# A Nanobody Against an Ester Cyclase from Streptosporangiales

The target is an ester cyclase from Streptosporangiales.

Target sequence: MEKLQATAREFYTAIDSQDWNTVERLVTPDFVAQVSDSSPMELPAWRQQLEMFHQGFPDGHHIIDEYVIGANAVVTRCRFQGTHTGVFHEIAPTGRDVSAGVIHIDHFIDGKIARHLGQLNMLGMLSQLRATPERD

Starting nanobody, the first parent sequence, numbered straight along the chain: QVQLQESGGGLVQPGGSLRLSCAASGFTFSLYDMRWYRQAPGEEREFVAFINWKGTTINYADSVKGRFTISRDNGKNTLYLQMNSLKPEDTAVYFCVAKHRYSPKSWGQGTQVTVSS

The two are predicted to dock like this:
Amino acid sequence: MEKLQATAREFYTAIDSQDWNTVERLVTPDFVAQVSDSSPMELPAWRQQLEMFHQGFPDGHHIIDEYVIGANAVVTRCRFQGTHTGVFHEIAPTGRDVSAGVIHIDHFIDGKIARHLGQLNMLGMLSQLRATPERD
Amino acid sequence: QVQLQESGGGLVQPGGSLRLSCAASGFTFSLYDMRWYRQAPGEEREFVAFINWKGTTINYADSVKGRFTISRDNGKNTLYLQMNSLKPEDTAVYFCVAKHRYSPKSWGQGTQVTVSS
């Protein structure tokens, strides 16, 4: 349904803009996030994880390449992009650009996101930060 | 079209100071995150400092932290880099860089800083 896709789009725009009031409005009271191999996180813990990404990549954002719409779920295939201009995973700012694939599944209850699941290519992202610059 | 012009470079002795400026035009400066990069001969461009569009988030490369200060004046469309306690390894061409979240970086032409010992 187009309403679910519009809500998912607003959700990622709010995340990218660090608009936590909008994020809180779009999710259920018992919202749970789980990204890659993480333990399930309630909203406050998940916000802290997102703030770590924004610390490392202040211009960090999602480019959504694809939506797959189910009855009560939206899958987004994205690229997370940004420039490493802050500390990230104890790596001092390198100034390098990253583009990492991420797939999310957002499960809805009554038009709000109840479960946010994600799989981020973290190895690829970290490899881009540690790559030796081309010298020759 | 984004236009960036750096100035304020020059020759300075170790321990000295310089203040770089970057005049911006052709875009809404107050909506862009700004950066300084530098490039020594035969090296890749190296991140120096970052300031977001509001001026509320500021980050530095470890090699310059405590010695360099980035700032911006949105009323004058100008980015600054105050460089103190300069070292020979700070010798490089310094580039002003503008970026909006969804656009590519825009680079200035650079200004030479030489710290001779």

Every structure and every comparison of binding here is the output of a prediction model; no assay has tested any of it.

## CDR2 and CDR3 beside the target's His61 strand

The first mutant has serine in place of Thr57 in CDR2 and asparagine in place of Tyr102 in CDR3. Thr57 only grazes the target's Pro58, while Tyr102 hydrogen-bonds to the target's Asp16 and lies against His61 and Ile63. The mutant scores far below the parent sequence, which is kept. The model finds no dependable placement for either new residue. Asparagine is polar but lacks tyrosine's aromatic ring, a plausible cause, though the two replacements are not separated.

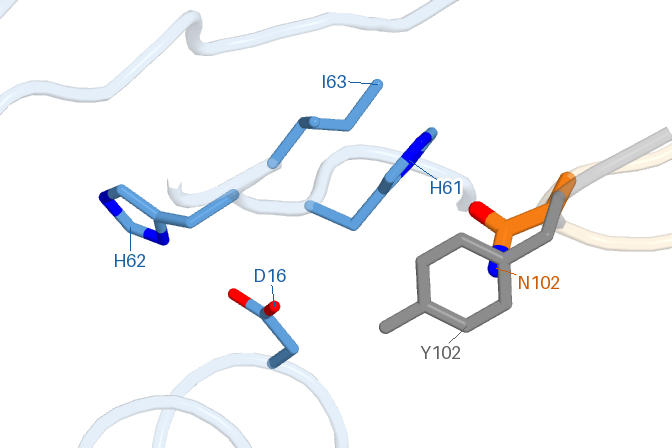
Asparagine (orange) in place of Tyr102 (gray), with the target's Asp16, His61, His62 and Ile63 in blue. Here and below, any dashes link polar atoms that lie close in one sampled model; the discussion ignores those that don't recur across predictions.

Next come tyrosine in place of Phe50 in CDR2 and proline in place of Arg101 in CDR3. Phe50 rests on the target's Pro58 and Thr85; Arg101 packs against His61 and hydrogen-bonds to it through its own backbone. This pair is expected to hurt badly, and the parent sequence stands. Again no reliable pose emerges. Proline has no backbone N–H and no positive charge, so it may disturb this stretch, but tyrosine could share the blame.

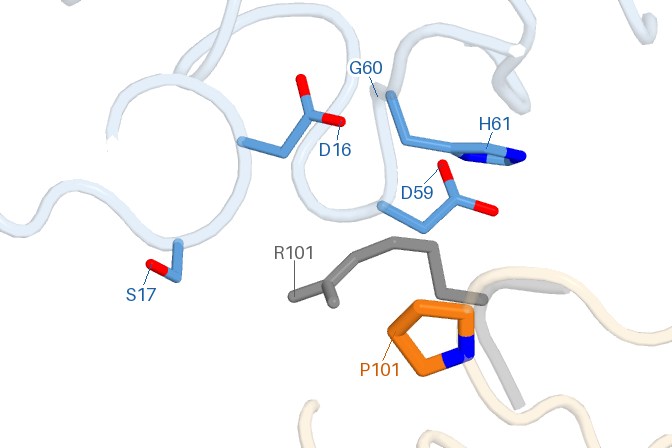
Proline in place of Arg101, near the target's Asp16, Ser17, Asp59, Gly60 and His61.

Another mutant combines aspartate in place of Asn59 in CDR2 with lysine in place of Arg101. Asn59 packs on the target's Thr85 and Gly86 and hydrogen-bonds to the backbone of Thr85; Arg101 has the His61 contacts just described. Computed binding goes down sharply, leaving the parent sequence unchanged. Neither new residue is placed with confidence. Lysine keeps arginine's charge, whereas aspartate adds a negative one, but this mutant alone cannot say which matters.

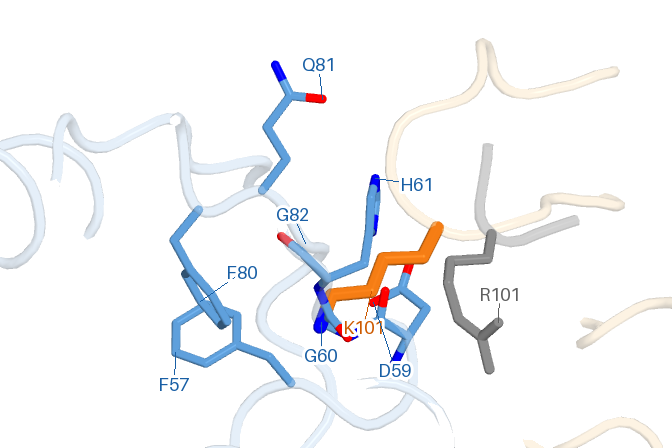
Lysine in place of Arg101, laid onto the parent's pose near the target's Asp59, Gly60 and His61.

## Position 105 and the target's Asp97

Here leucine stands in place of Lys105, late in CDR3, where the lysine forms a salt bridge with the target's Asp97. The mutant scores below the parent sequence and is not carried forward. Its leucine has no trustworthy pose. A likely reason is that leucine puts a bulky, greasy side chain where a charged one faced an acid.

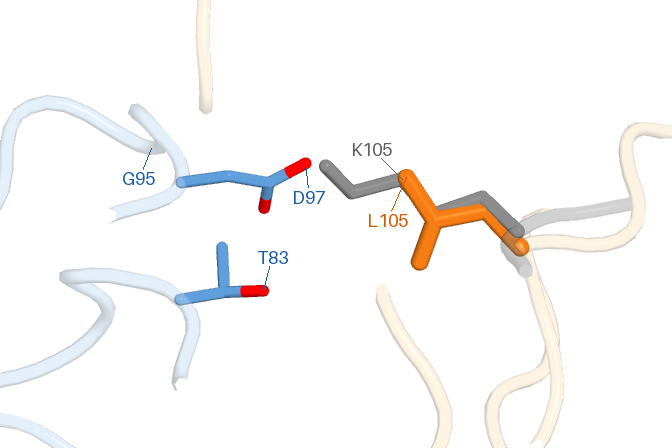
Leucine in place of Lys105, near the target's Thr83, Gly95 and Asp97.

Two replacements follow together: asparagine in place of Leu31 in CDR1, which has no steady target contact, and alanine in place of Lys105, with its salt bridge to Asp97. This mutant scores above the parent sequence and becomes the new one. Neither new side chain holds a steady contact, but the binder's Arg35 gains a hydrogen bond to the target's Thr83 and packing on Thr83 and Thr85. Small alanine may simply be easier to accommodate than leucine, although Asn31 could also contribute.

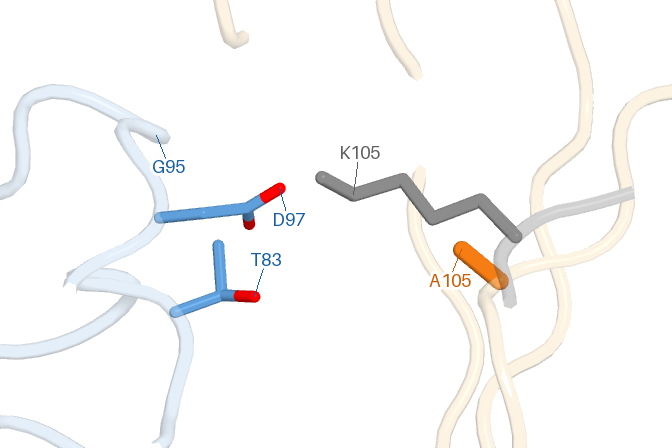
Alanine in place of Lys105, near the target's Thr83, Gly95 and Asp97.

## The middle of CDR3

In the updated parent sequence, Arg101 hydrogen-bonds through its side chain to the backbone of the target's Asp16, packs on Asp16, Ser17 and His61, and keeps its backbone hydrogen bond to His61. With lysine in place of Arg101 as the only replacement, computed binding is essentially level, and the parent sequence is retained. Lysine hydrogen-bonds to the backbones of Asp16 and Gly60 and packs on Asp59 and His61, while the binder's Lys99 and Tyr102 each lose some packing. Its length and positive charge probably let it stand in for arginine.

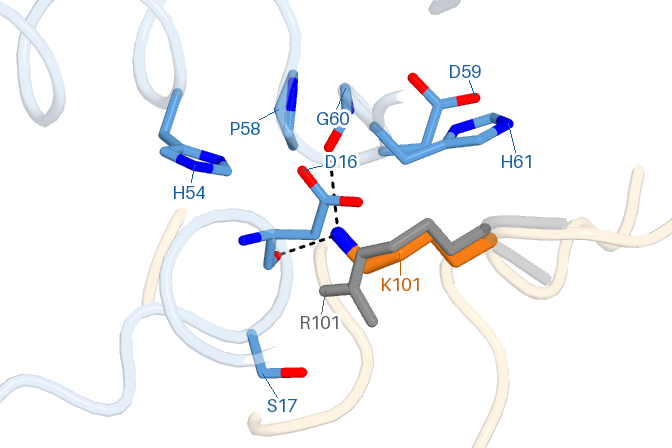
Lysine in place of Arg101, among the target's Asp16, Ser17, Asp59, Gly60 and His61.

Serine in place of the same Arg101 gives up that whole set of side-chain contacts. The mutant scores far below the parent sequence, which remains in use, and serine has no confident placement. Serine is polar but short and uncharged, so it probably cannot replace arginine's reach.

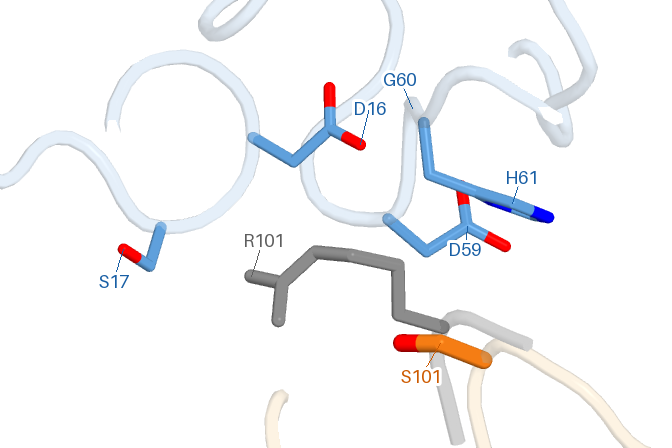
Serine in place of Arg101, near the target's Asp16, Ser17, Asp59, Gly60 and His61.

One position earlier, glutamine is put in place of His100, a residue without a steady target contact. Computed binding goes up, and glutamine joins Asn31 and Ala105 in the parent sequence. Glutamine does not touch the target steadily either, so the contacts leave the gain unexplained.

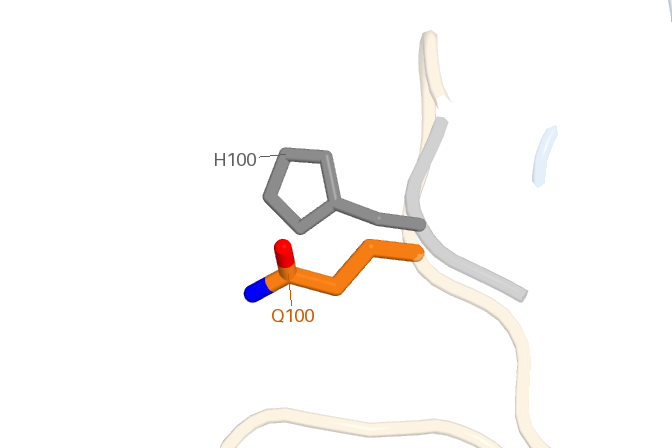
Glutamine in place of His100, with no target residue close enough to be drawn.

The next mutant pairs leucine in place of Phe50, which sits on the target's Pro58 and Thr85, with lysine in place of Arg101, which reaches Asp16, Ser17 and His61. It is expected to hurt, so the parent sequence stays. Leucine keeps both of phenylalanine's contacts, and lysine still bonds to the backbone of Asp16 while packing on Asp59 and His61. The binder's Glu44 gains a salt bridge with Arg96, but its Phe47 loses packing on Thr94. Since lysine alone was roughly neutral in the previous parent, the loss of phenylalanine's aromatic ring is a suspect, not a proven cause.

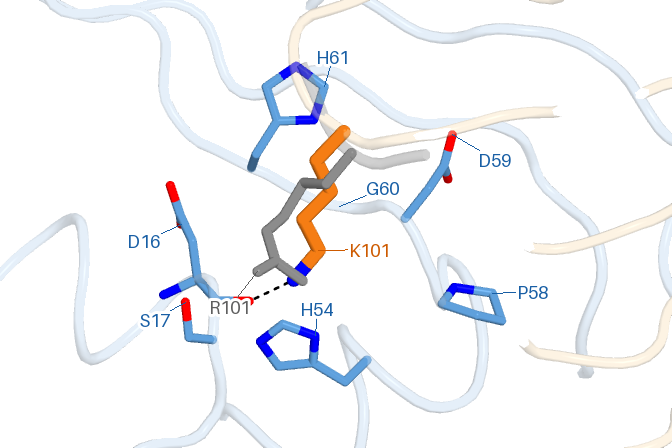
Lysine in place of Arg101, near the target's Asp16, Ser17, Asp59, Gly60 and His61.

Now threonine takes the place of Tyr102, which hydrogen-bonds to the target's Asp16 and packs on Asp16 and His61. Scoring far below the parent sequence, this mutant is set aside. Threonine still packs on His61 but loses every listed contact with Asp16. It has a hydroxyl group, yet is much smaller than tyrosine and has no ring, which probably explains the loss.

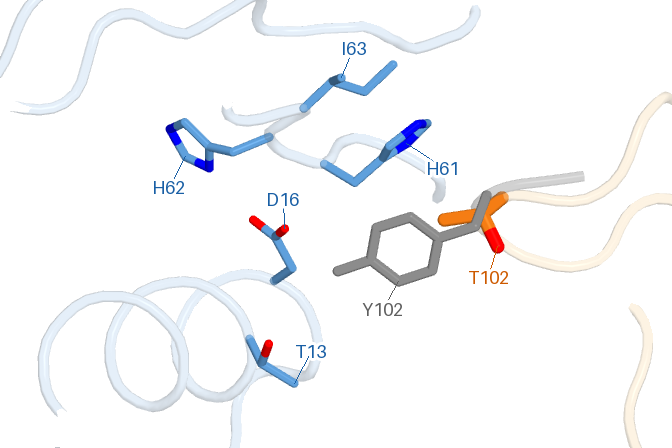
Threonine in place of Tyr102, near the target's Thr13, Asp16, His61, His62 and Ile63.

## CDR1 and CDR2 around the target's Thr85

Lysine in place of Arg35 in CDR1 is combined with glutamate in place of Asn59 in CDR2. Arg35 forms a salt bridge with the target's Asp59, hydrogen-bonds to Thr83 and packs on Thr83 and Thr85; Asn59 holds Thr85 and Gly86. Computed binding falls steeply, and the parent sequence is kept. The binder settles in a different pose, with no steady contact from either new residue. Glutamate's added negative charge may be unwelcome, but the share owed to lysine is unknown.

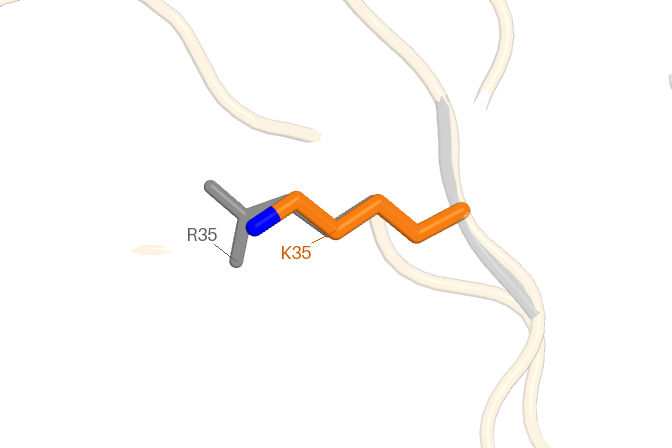
Lysine in place of Arg35, with the old binder laid onto the new pose and no target residue close enough to be drawn.

Glutamine in place of Phe50 tests the contact with Pro58 and Thr85 by itself. It is expected to hurt severely, and the parent sequence does not change. Glutamine hydrogen-bonds to Thr85 and packs on it, but no longer touches Pro58; Glu44 again gains a salt bridge with Arg96. A polar side chain is probably a poor substitute for a greasy aromatic one beside proline.

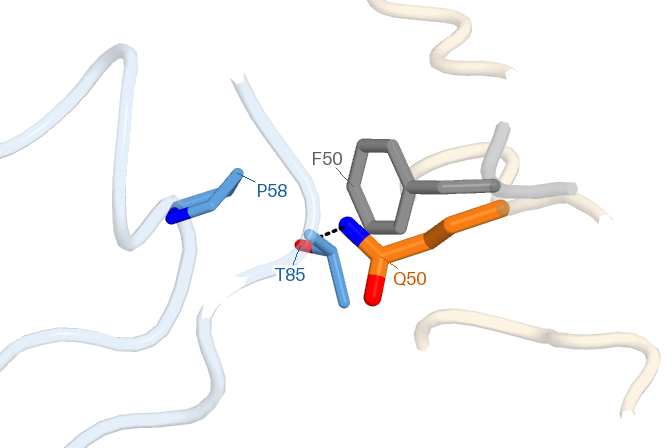
Glutamine in place of Phe50, near the target's Pro58 and Thr85.

## CDR2 and CDR3 acting together

Leucine in place of Phe50 is then joined by threonine in place of Tyr102, affecting the Pro58 and Thr85 contacts at one site and those with Asp16 and His61 at the other. The mutant scores far below the parent sequence, which stands. Leucine keeps its predecessor's contacts, while threonine keeps only His61. Arg101 gains hydrogen bonds around Pro58, Gly60 and His61, and Phe47 loses Thr94. Threonine alone was just as poorly tolerated, so losing tyrosine could account for most of this.

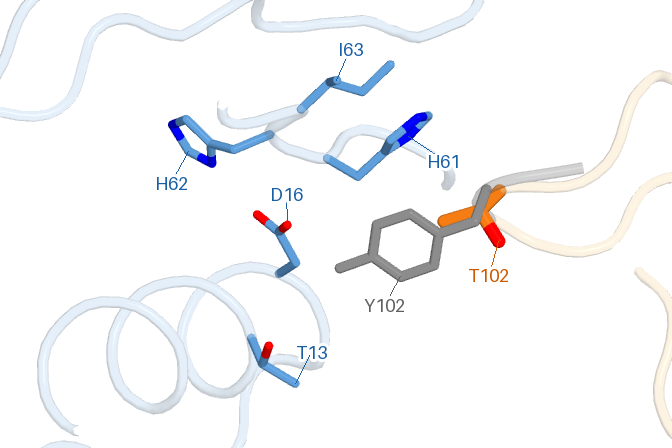
Threonine in place of Tyr102, near the target's Thr13, Asp16, His61, His62 and Ile63.

A further pair puts valine in place of Asn59, the partner of Thr85 and Gly86, and leucine in place of Arg101, which holds Asp16, Ser17 and His61. Computed binding drops by a wide margin, so neither is carried forward. No confident pose is found for them. Both replacements swap polar side chains for greasy ones that cannot hydrogen-bond, a likely handicap, though their effects remain entangled.

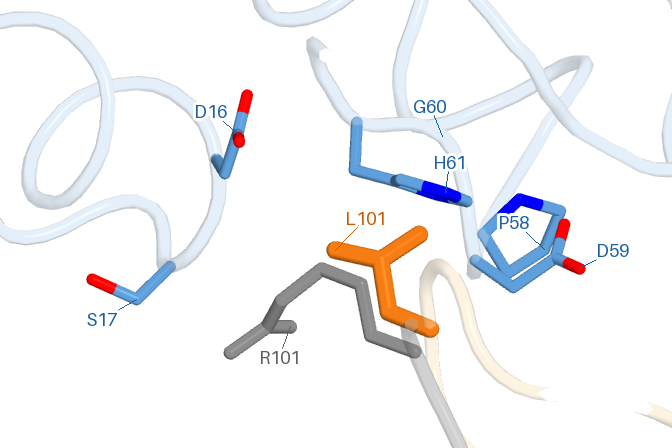
Leucine in place of Arg101, laid onto the parent's pose near the target's Asp16, Ser17, Asp59, Gly60 and His61.

Serine in place of Asn59 comes with isoleucine in place of Tyr102; the old residues hold Thr85 and Gly86, and Asp16 and His61, respectively. Far below the parent sequence in score, the pair is dropped. Serine keeps the hydrogen bond to the backbone of Thr85 but not the packing. Isoleucine touches His61 only, and having no polar group, it cannot restore the bond to Asp16. That loss is a reasonable suspect.

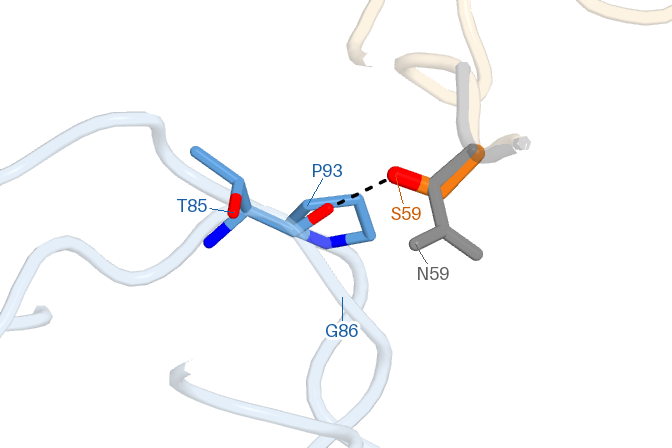
Serine in place of Asn59, near the target's Thr85, Gly86 and Pro93.

Leucine in place of Tyr102 then stands alone against the same Asp16 and His61 contacts. It is expected to hurt greatly, and the parent sequence holds. Leucine packs on His61 but leaves Asp16 without a partner here. Greasy bulk alone, it seems, does not replace a ring with a polar group.

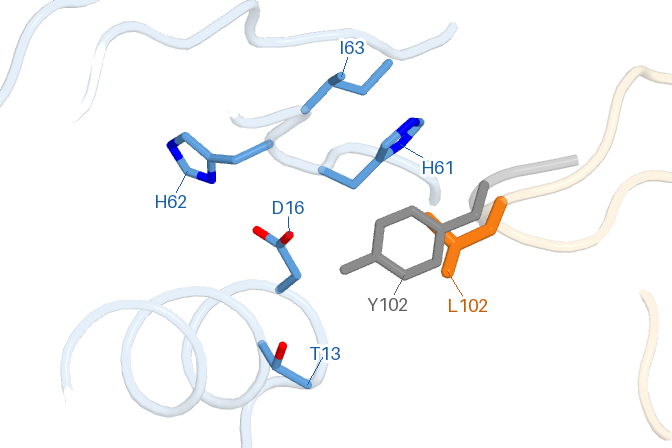
Leucine in place of Tyr102, near the target's Thr13, Asp16, His61, His62 and Ile63.

## Positions 53 and 105

Proline in place of Trp53 in CDR2 and serine in place of Ala105 in CDR3 alter two residues with no steady target contact. The mutant scores about level with the parent sequence, which is retained. The new residues make no steady contact either, and Glu44 gains a salt bridge with Arg96. With so little changed at the interface, a neutral result is unsurprising.

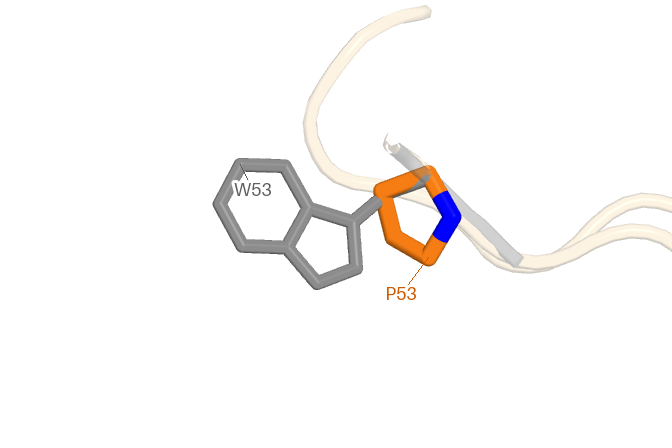
Proline in place of Trp53, with no target residue close enough to be drawn.

The best design overall is therefore the parent sequence carrying Asn31, Gln100 and Ala105. It scores far above the starting nanobody, with moderate confidence in its predicted interface.

Final design: QVQLQESGGGLVQPGGSLRLSCAASGFTFSNYDMRWYRQAPGEEREFVAFINWKGTTINYADSVKGRFTISRDNGKNTLYLQMNSLKPEDTAVYFCVAKQRYSPASWGQGTQVTVSS

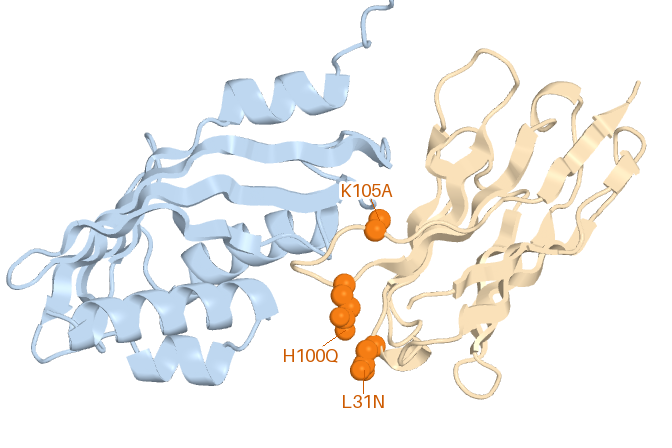
The whole final complex, with the target pale blue, the binder pale orange and the side chains that differ from the start shown as orange spheres.

## What this target wants from a binder

The predictions most clearly favor tyrosine at position 102, where an aromatic ring and a polar group meet the target's Asp16 and His61. Threonine and leucine each fail there alone; asparagine and isoleucine fail in company.

Position 101 favors a long, positive side chain reaching the backbone of Asp16. Arginine and lysine score alike when compared directly, whereas serine is strongly disfavored. Proline and leucine also appear in poor mutants, but never alone.

At position 50, a greasy aromatic residue suits Pro58 and Thr85. Glutamine is a poor choice; leucine keeps the contacts but remains doubtful, as does tyrosine, because both were tried only in pairs.

Asn59 is worth keeping for its hold on Thr85 and Gly86. Aspartate, glutamate, valine and serine all occur in failing pairs, so none is judged separately. Arg35 likewise merits keeping for its contacts with Asp59, Thr83 and Thr85, though its replacement by lysine was never isolated.

At position 105, the salt bridge to Asp97 appears dispensable: small alanine or serine is compatible with good scores, while leucine is best avoided. Gln100 is favored without a visible reason, a reminder that contacts do not explain every predicted gain.